The target is an Hpt (histidine phosphotransfer) domain protein from Paraburkholderia. The site considered here is a mostly helical surface with both nonpolar and charged side chains, and the binder is a nanobody.

Target sequence: MKPVGATKQAGFAGDPHLLQQKALELAGGDHVTARRLLEMIAQTDRTALAALRDSFRTASWDGVGSAAHRIAGSARMLECHEVFALLTRLEAAARGRDIVLATALLPHVADALGELGASIGKALTSTD

Starting nanobody: EVQLVESGGGVVQPGGSLRLSCAASGRTSRILANFWYRQAAGIERELIASITSKGSTNYVDSVKGRFTISRDNSENTMYLQMNSLRAEDTGLYYCASFNTSSSRFEEAYDYWGQGTLVTVSS

The two are predicted to dock like this:
Amino acid sequence: MKPVGATKQAGFAGDPHLLQQKALELAGGDHVTARRLLEMIAQTDRTALAALRDSFRTASWDGVGSAAHRIAGSARMLECHEVFALLTRLEAAARGRDIVLATALLPHVADALGELGASIGKALTSTD
Amino acid sequence: EVQLVESGGGVVQPGGSLRLSCAASGRTSRILANFWYRQAAGIERELIASITSKGSTNYVDSVKGRFTISRDNSENTMYLQMNSLRAEDTGLYYCASFNTSSSRFEEAYDYWGQGTLVTVSS
């Protein structure tokens, strides 16, 4: 059995070509719609991450759960399974009031979303 | 699946240092997060440190400044450097990983090592 792959630093969510392909599939082959979808997801993820951080700051665990749920939904659409798994884990920790685990997961979530955002940016610049 | 094996535990005096290792083998999945937990007698297992694939770390207050978590990507090994050890650090130390399943994209699992004993006594 092999370890998580040699590209662990980049992760699956970090491949711009896969993101372009999935966005195009979701858009029914329409390149303009695919670009708009990627832009919307990037903005939704930025907004949800900000809401997530605010909810941690104010100890709003319902807010953490809600923000995590939204990001997990967008990750599912793009088939970004690492992001999806991390966010569903965070949502579950918040709903179960496992505060120590939820707090420990935030840097992992932030890193994953940073990678996804960078990959979306690359996908958008390579196609115009 | 994934097997995690801790090592490096032992007996040290207060103020001493230990370095714990967690080697992963048998993997068909991606590691999303790595953690160290500890369990003292009569206390529930507590998370003490975590590290991301990019090296961002998180620590609970009781170990901040004394413990350092790290990873060696080339060896699939995670470490916990423990300095300035105190009697209250005595316990079983567990590594854990949160991985995605290779068979289903939407499933993820926690894996745990067997634990390594750290005893801090004079």

Every structure and effect described here comes from a computer's prediction of the interface, not from measurement. Residues are numbered sequentially along each chain, not by an antibody scheme. Each design is built on the current lead, initially the starting nanobody, and compared with it.

The first design pairs Phe35Tyr in CDR1 with Phe105Pro in CDR3 and is expected to reduce affinity. One swap adds a hydroxyl, while the other removes an aromatic ring and restricts the backbone. Neither this design nor the start can be placed reliably on the target, so contacts offer no explanation.

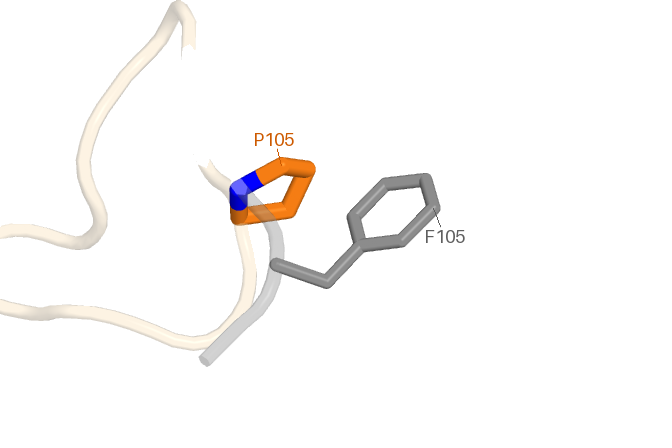
Phe105Pro, with the old binder laid onto the new pose, the old side chain gray and the new one orange; target residues, blue in close-ups, are too distant to draw. Here and below, any dashes link polar atoms that lie close in one sampled model; a bond that most other predictions lack is treated as absent in the text.

Lys54Asp in CDR2 with Tyr109Arg in CDR3 is also expected to reduce affinity. The swaps reverse one charge and introduce another, but the binding position remains too uncertain to suggest a cause.

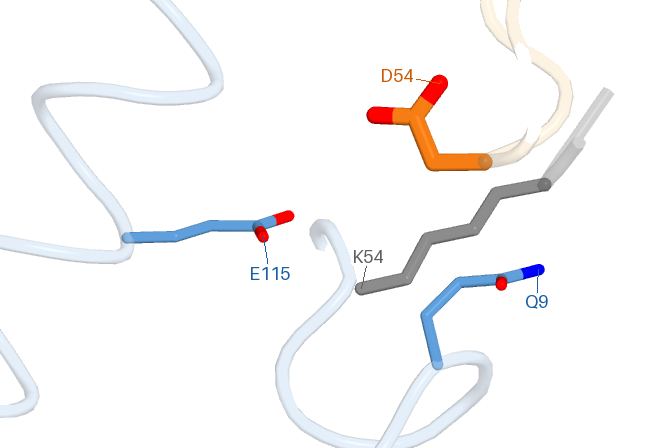
Lys54Asp near target Gln9 and Glu115, with the old binder laid onto the new pose.

Two CDR2 swaps, Thr52Ile and Lys54Ser, are together expected to reduce affinity. Position 52 loses a hydroxyl and position 54 its charge, again with no dependable structure to interpret. The starting nanobody remains the current lead.

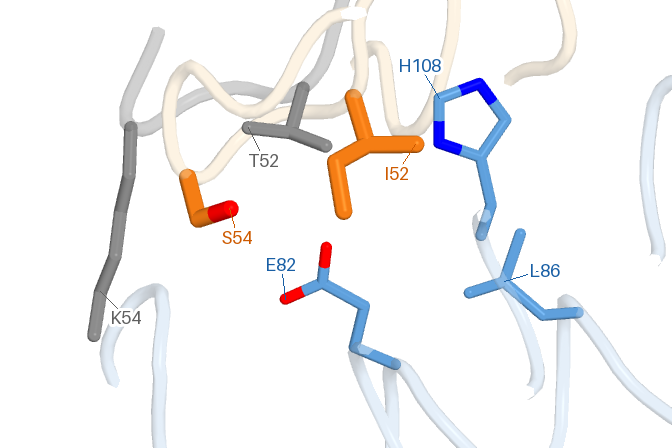
Thr52Ile and Lys54Ser near target Glu82, Leu86 and His108, with the old binder laid onto the new pose.

Asn58Phe, a single swap in CDR2, is expected to enhance affinity greatly. The nanobody now takes a well-defined position, with the new ring against target Val100, Thr103 and Ala104. These small side chains present methyl groups, which probably suit phenylalanine better than the polar amide of asparagine. This design becomes the current lead.

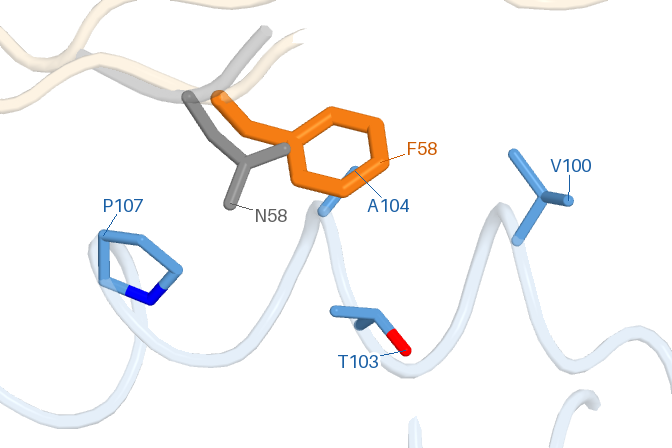
Asn58Phe with target Val100, Thr103, Ala104 and Pro107.

Ala108Leu in CDR3 is expected to reduce affinity. The alanine only grazes target Ala85, whereas leucine rests against it. The closer contact does not explain the loss, and it shows that more packing is not always a benefit.

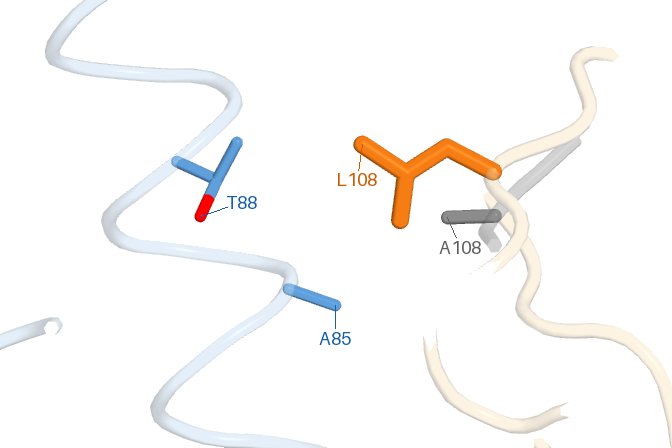
Ala108Leu with target Ala85 and Thr88.

Combining Thr52Ser and Ser56Pro in CDR2 is expected to reduce affinity. Binder Thr52 lies against target Pro107, His108 and Asp111 and hydrogen-bonds to the aspartate; serine keeps only the His108 contact. The new proline sits closer against target Asp111, while binder Phe98 loses target Leu86. Threonine's methyl group may help seat its hydroxyl, although a proline-stiffened loop could also be responsible.

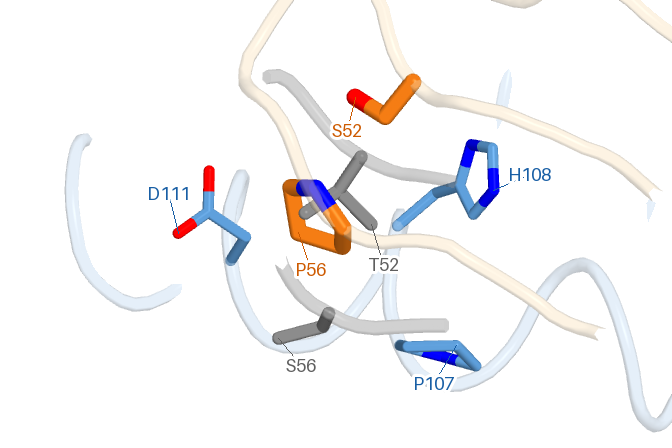
Thr52Ser and Ser56Pro with target Pro107, His108 and Asp111.

Thr52Ile and Lys54Ser, now made alongside Phe58, are expected to reduce affinity sharply. Isoleucine meets target Phe12 and His108 but cannot hydrogen-bond to Asp111, and serine gives up the lysine's salt bridge to target Glu115. Binder Leu32 and Phe98 also part from target Leu86. A new salt bridge from binder Arg30 to target Glu82 and a hydrogen bond from binder Ser56 to target Asp111 apparently fail to compensate.

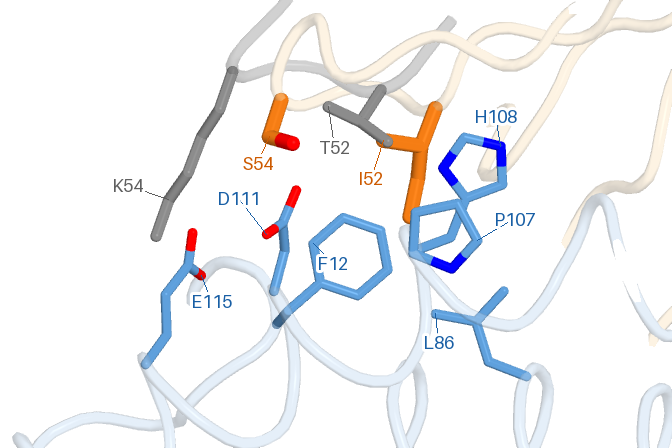
Thr52Ile and Lys54Ser with target Phe12, His108, Asp111 and Glu115.

A design carrying Phe35His and Phe58His is expected to reduce affinity greatly. In the current lead, Phe35 covers target Leu101 and Phe58 covers the patch around target Val100. With two histidines, the nanobody no longer docks reliably. These more polar rings probably suit the nonpolar surface poorly, though their effects cannot be separated.

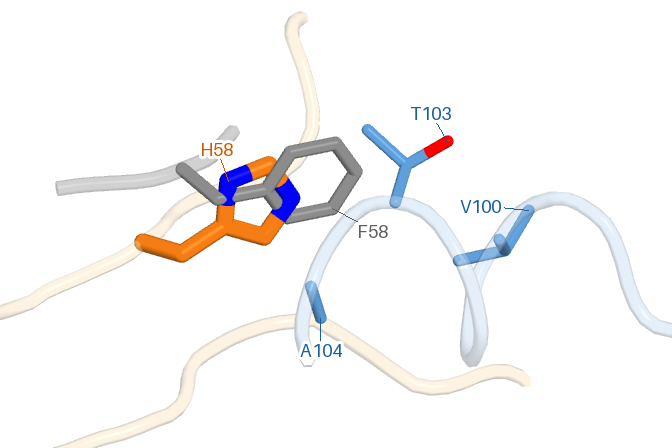
Phe58His with target Val100, Thr103 and Ala104.

In CDR3, Thr100Ala with Glu106Gln is expected to reduce affinity. Alanine hardly reaches target Glu82, which the threonine leans on. Glutamine stays against target Arg76 and Phe84, but a hydrogen bond replaces the salt bridge to the arginine. Either the shorter side chain or the lost charge could matter.

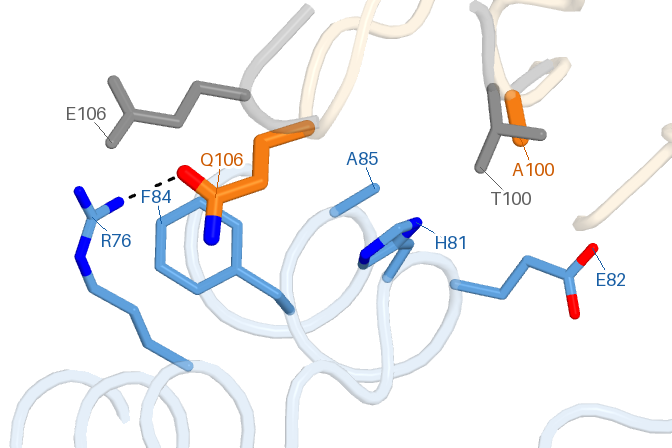
Thr100Ala and Glu106Gln with target Arg76, His81, Glu82 and Phe84.

Phe58Ile is expected to leave affinity about unchanged. The nanobody shifts, and isoleucine contacts target Ala104 and Pro107, where the ring spanned Val100, Thr103 and Ala104. This suggests that nonpolar character matters more here than aromaticity. The current lead keeps Phe58.

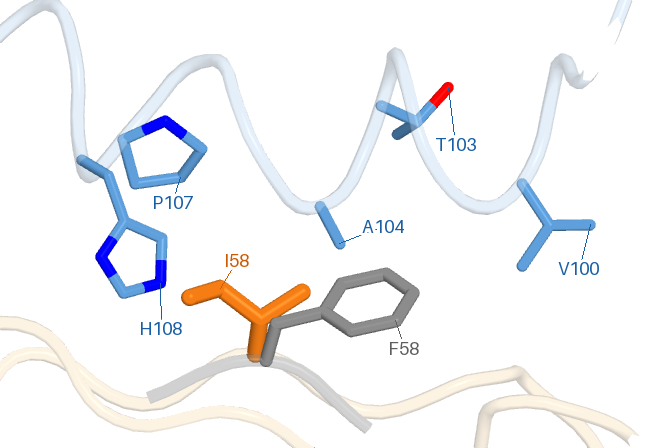
Phe58Ile with target Val100, Thr103, Ala104 and Pro107.

With Ser29Thr in CDR1, expected affinity stays much the same. Serine touches target Gln9 and threonine finds no lasting partner, so that contact appears dispensable. The swap is not carried forward.

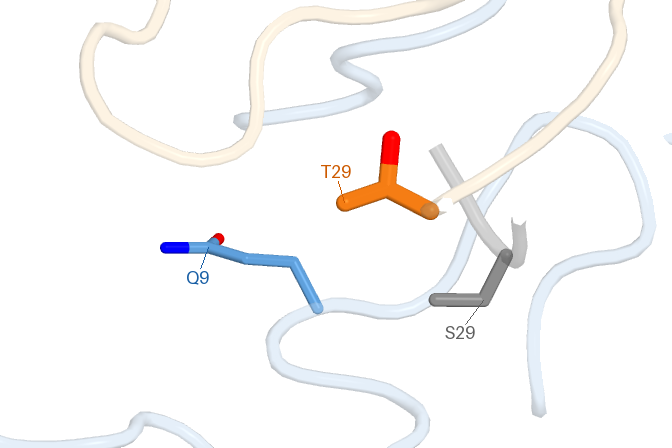
Ser29Thr with target Gln9.

Leu32Phe in CDR1 together with Phe58Asn is expected to reduce affinity steeply, and the binding position becomes uncertain. Binder Leu32 normally fits among target Phe12, Glu82 and Leu86, where a ring might be crowded. However, restoring Asn58 undoes a large predicted gain and could account for the result alone.

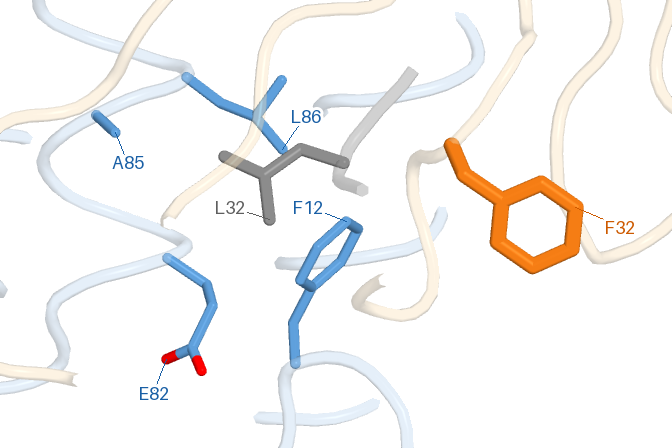
Leu32Phe near target Phe12, Glu82, Ala85 and Leu86, with the variant laid onto the earlier design's pose.

The CDR3 swaps Thr100Ile and Glu107Tyr are expected to enhance affinity. Isoleucine keeps the contact with target Glu82 and adds His81, while tyrosine reaches target Phe84 from a position that had no steady partner. The nanobody shifts: the backbone of its Ile51 gains a hydrogen bond to target His108, and its Phe105 leaves target Arg76, Glu79 and His81. Added packing against the target's rings plausibly helps, though neither swap can be credited alone. Both enter the current lead.

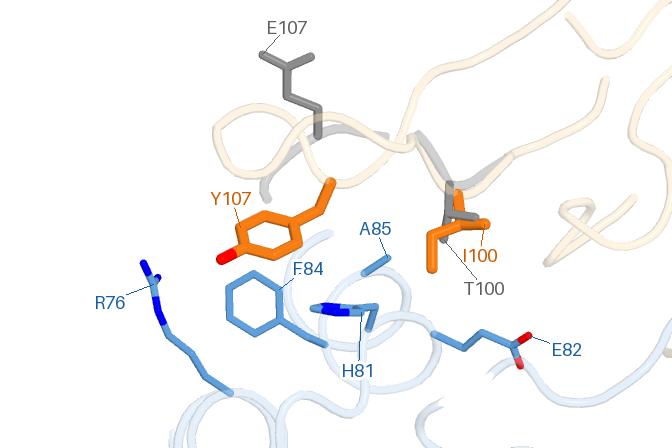
Thr100Ile and Glu107Tyr with target His81, Glu82 and Phe84.

On this updated lead, Thr52Ile with Lys54Ser is expected to reduce affinity greatly. Both positions lose target Asp111, including the threonine's hydrogen bond. As the nanobody shifts, its Leu32, Ala33 and Leu47 separate from target Leu86, His108 and Ala104, respectively. Binder Ser56 bonds to target Asp111 and binder Phe105 regains target His81, but the original pair seems better matched to this acidic stretch.

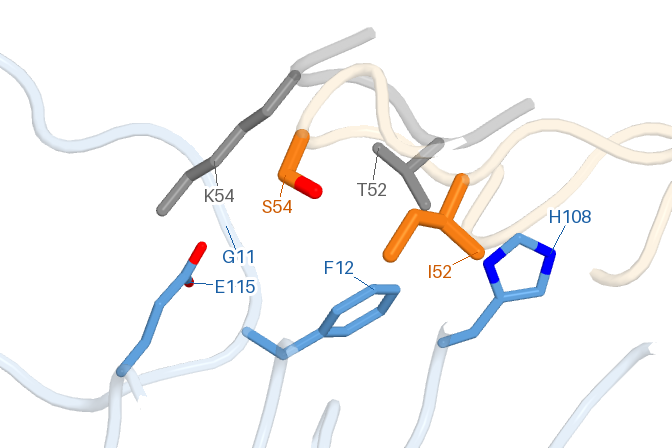
Thr52Ile and Lys54Ser near target Phe12, His108 and Glu115, with the old binder laid onto the new pose.

Ile100Tyr is expected to reduce affinity sharply. Tyrosine retains the contacts with target His81 and Glu82 and even hydrogen-bonds to the glutamate, so the contacts do not explain the drop. Its long, rigid ring may be hard for the loop to accommodate. The current lead keeps Ile100.

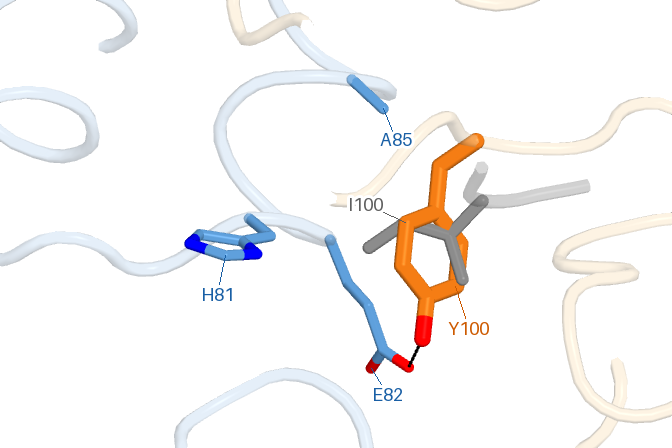
Ile100Tyr with target His81, Glu82 and Ala85.

Asn34Met in CDR1 with Glu106Tyr in CDR3 is expected to enhance affinity. Position 34 only brushes target His108 with either side chain. Binder Glu106 has no steady partner in the current lead, whereas tyrosine settles against target His81. That ring contact may outweigh the loss of binder Ile51's backbone hydrogen bond to target His108, though methionine could also contribute. Both swaps are kept.

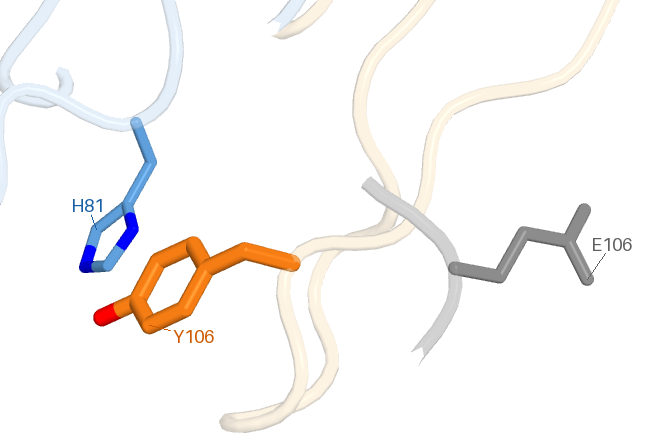
Glu106Tyr near target His81, with the old binder laid onto the new pose.

This design ranks highest overall, carrying Asn34Met, Asn58Phe, Thr100Ile, Glu106Tyr and Glu107Tyr. Its interface is modelled with confidence, and the swaps together are expected to enhance affinity greatly over the start.

Final nanobody: EVQLVESGGGVVQPGGSLRLSCAASGRTSRILAMFWYRQAAGIERELIASITSKGSTFYVDSVKGRFTISRDNSENTMYLQMNSLRAEDTGLYYCASFNISSSRFYYAYDYWGQGTLVTVSS

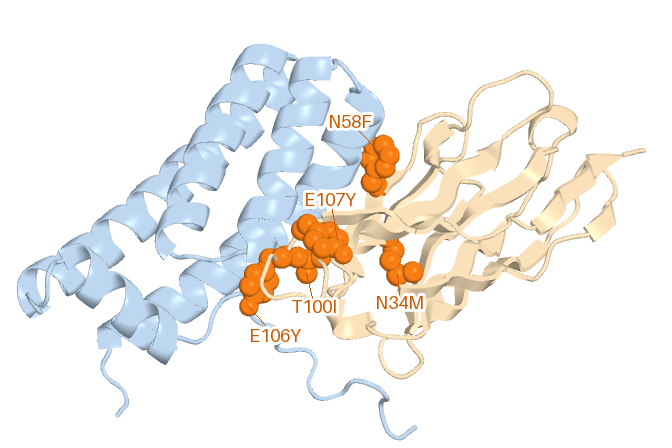
The whole final complex, with the target pale blue, the binder pale orange and the side chains that differ from the start as orange spheres.

The predictions favor a binder that covers the target's nonpolar patch from Val100 to Leu105. Binder position 58 gives the clearest evidence: phenylalanine and isoleucine fare about equally, and asparagine far worse. Binder Phe35 and framework Leu47 complete this cover, while Leu32 and Phe98 flank target Leu86.

The target's polar residues call for matching partners. Binder Thr52 hydrogen-bonds to target Asp111, and binder Lys54 forms a salt bridge with target Glu115. The model also pairs binder Ser50 with target His108 and binder Asp110 with target Arg89, although no design tests these. Around target His81, Glu82 and Phe84, the favored CDR3 has isoleucine at 100 and tyrosines at 106 and 107, each introduced as part of a pair.

The predictions argue against polar replacements for binder Phe35 and Phe58 together, replacing Thr52 and Lys54 with isoleucine and serine, and the extra bulk of tyrosine at 100 or leucine at 108. An added contact or hydrogen bond is not by itself enough to raise expected affinity.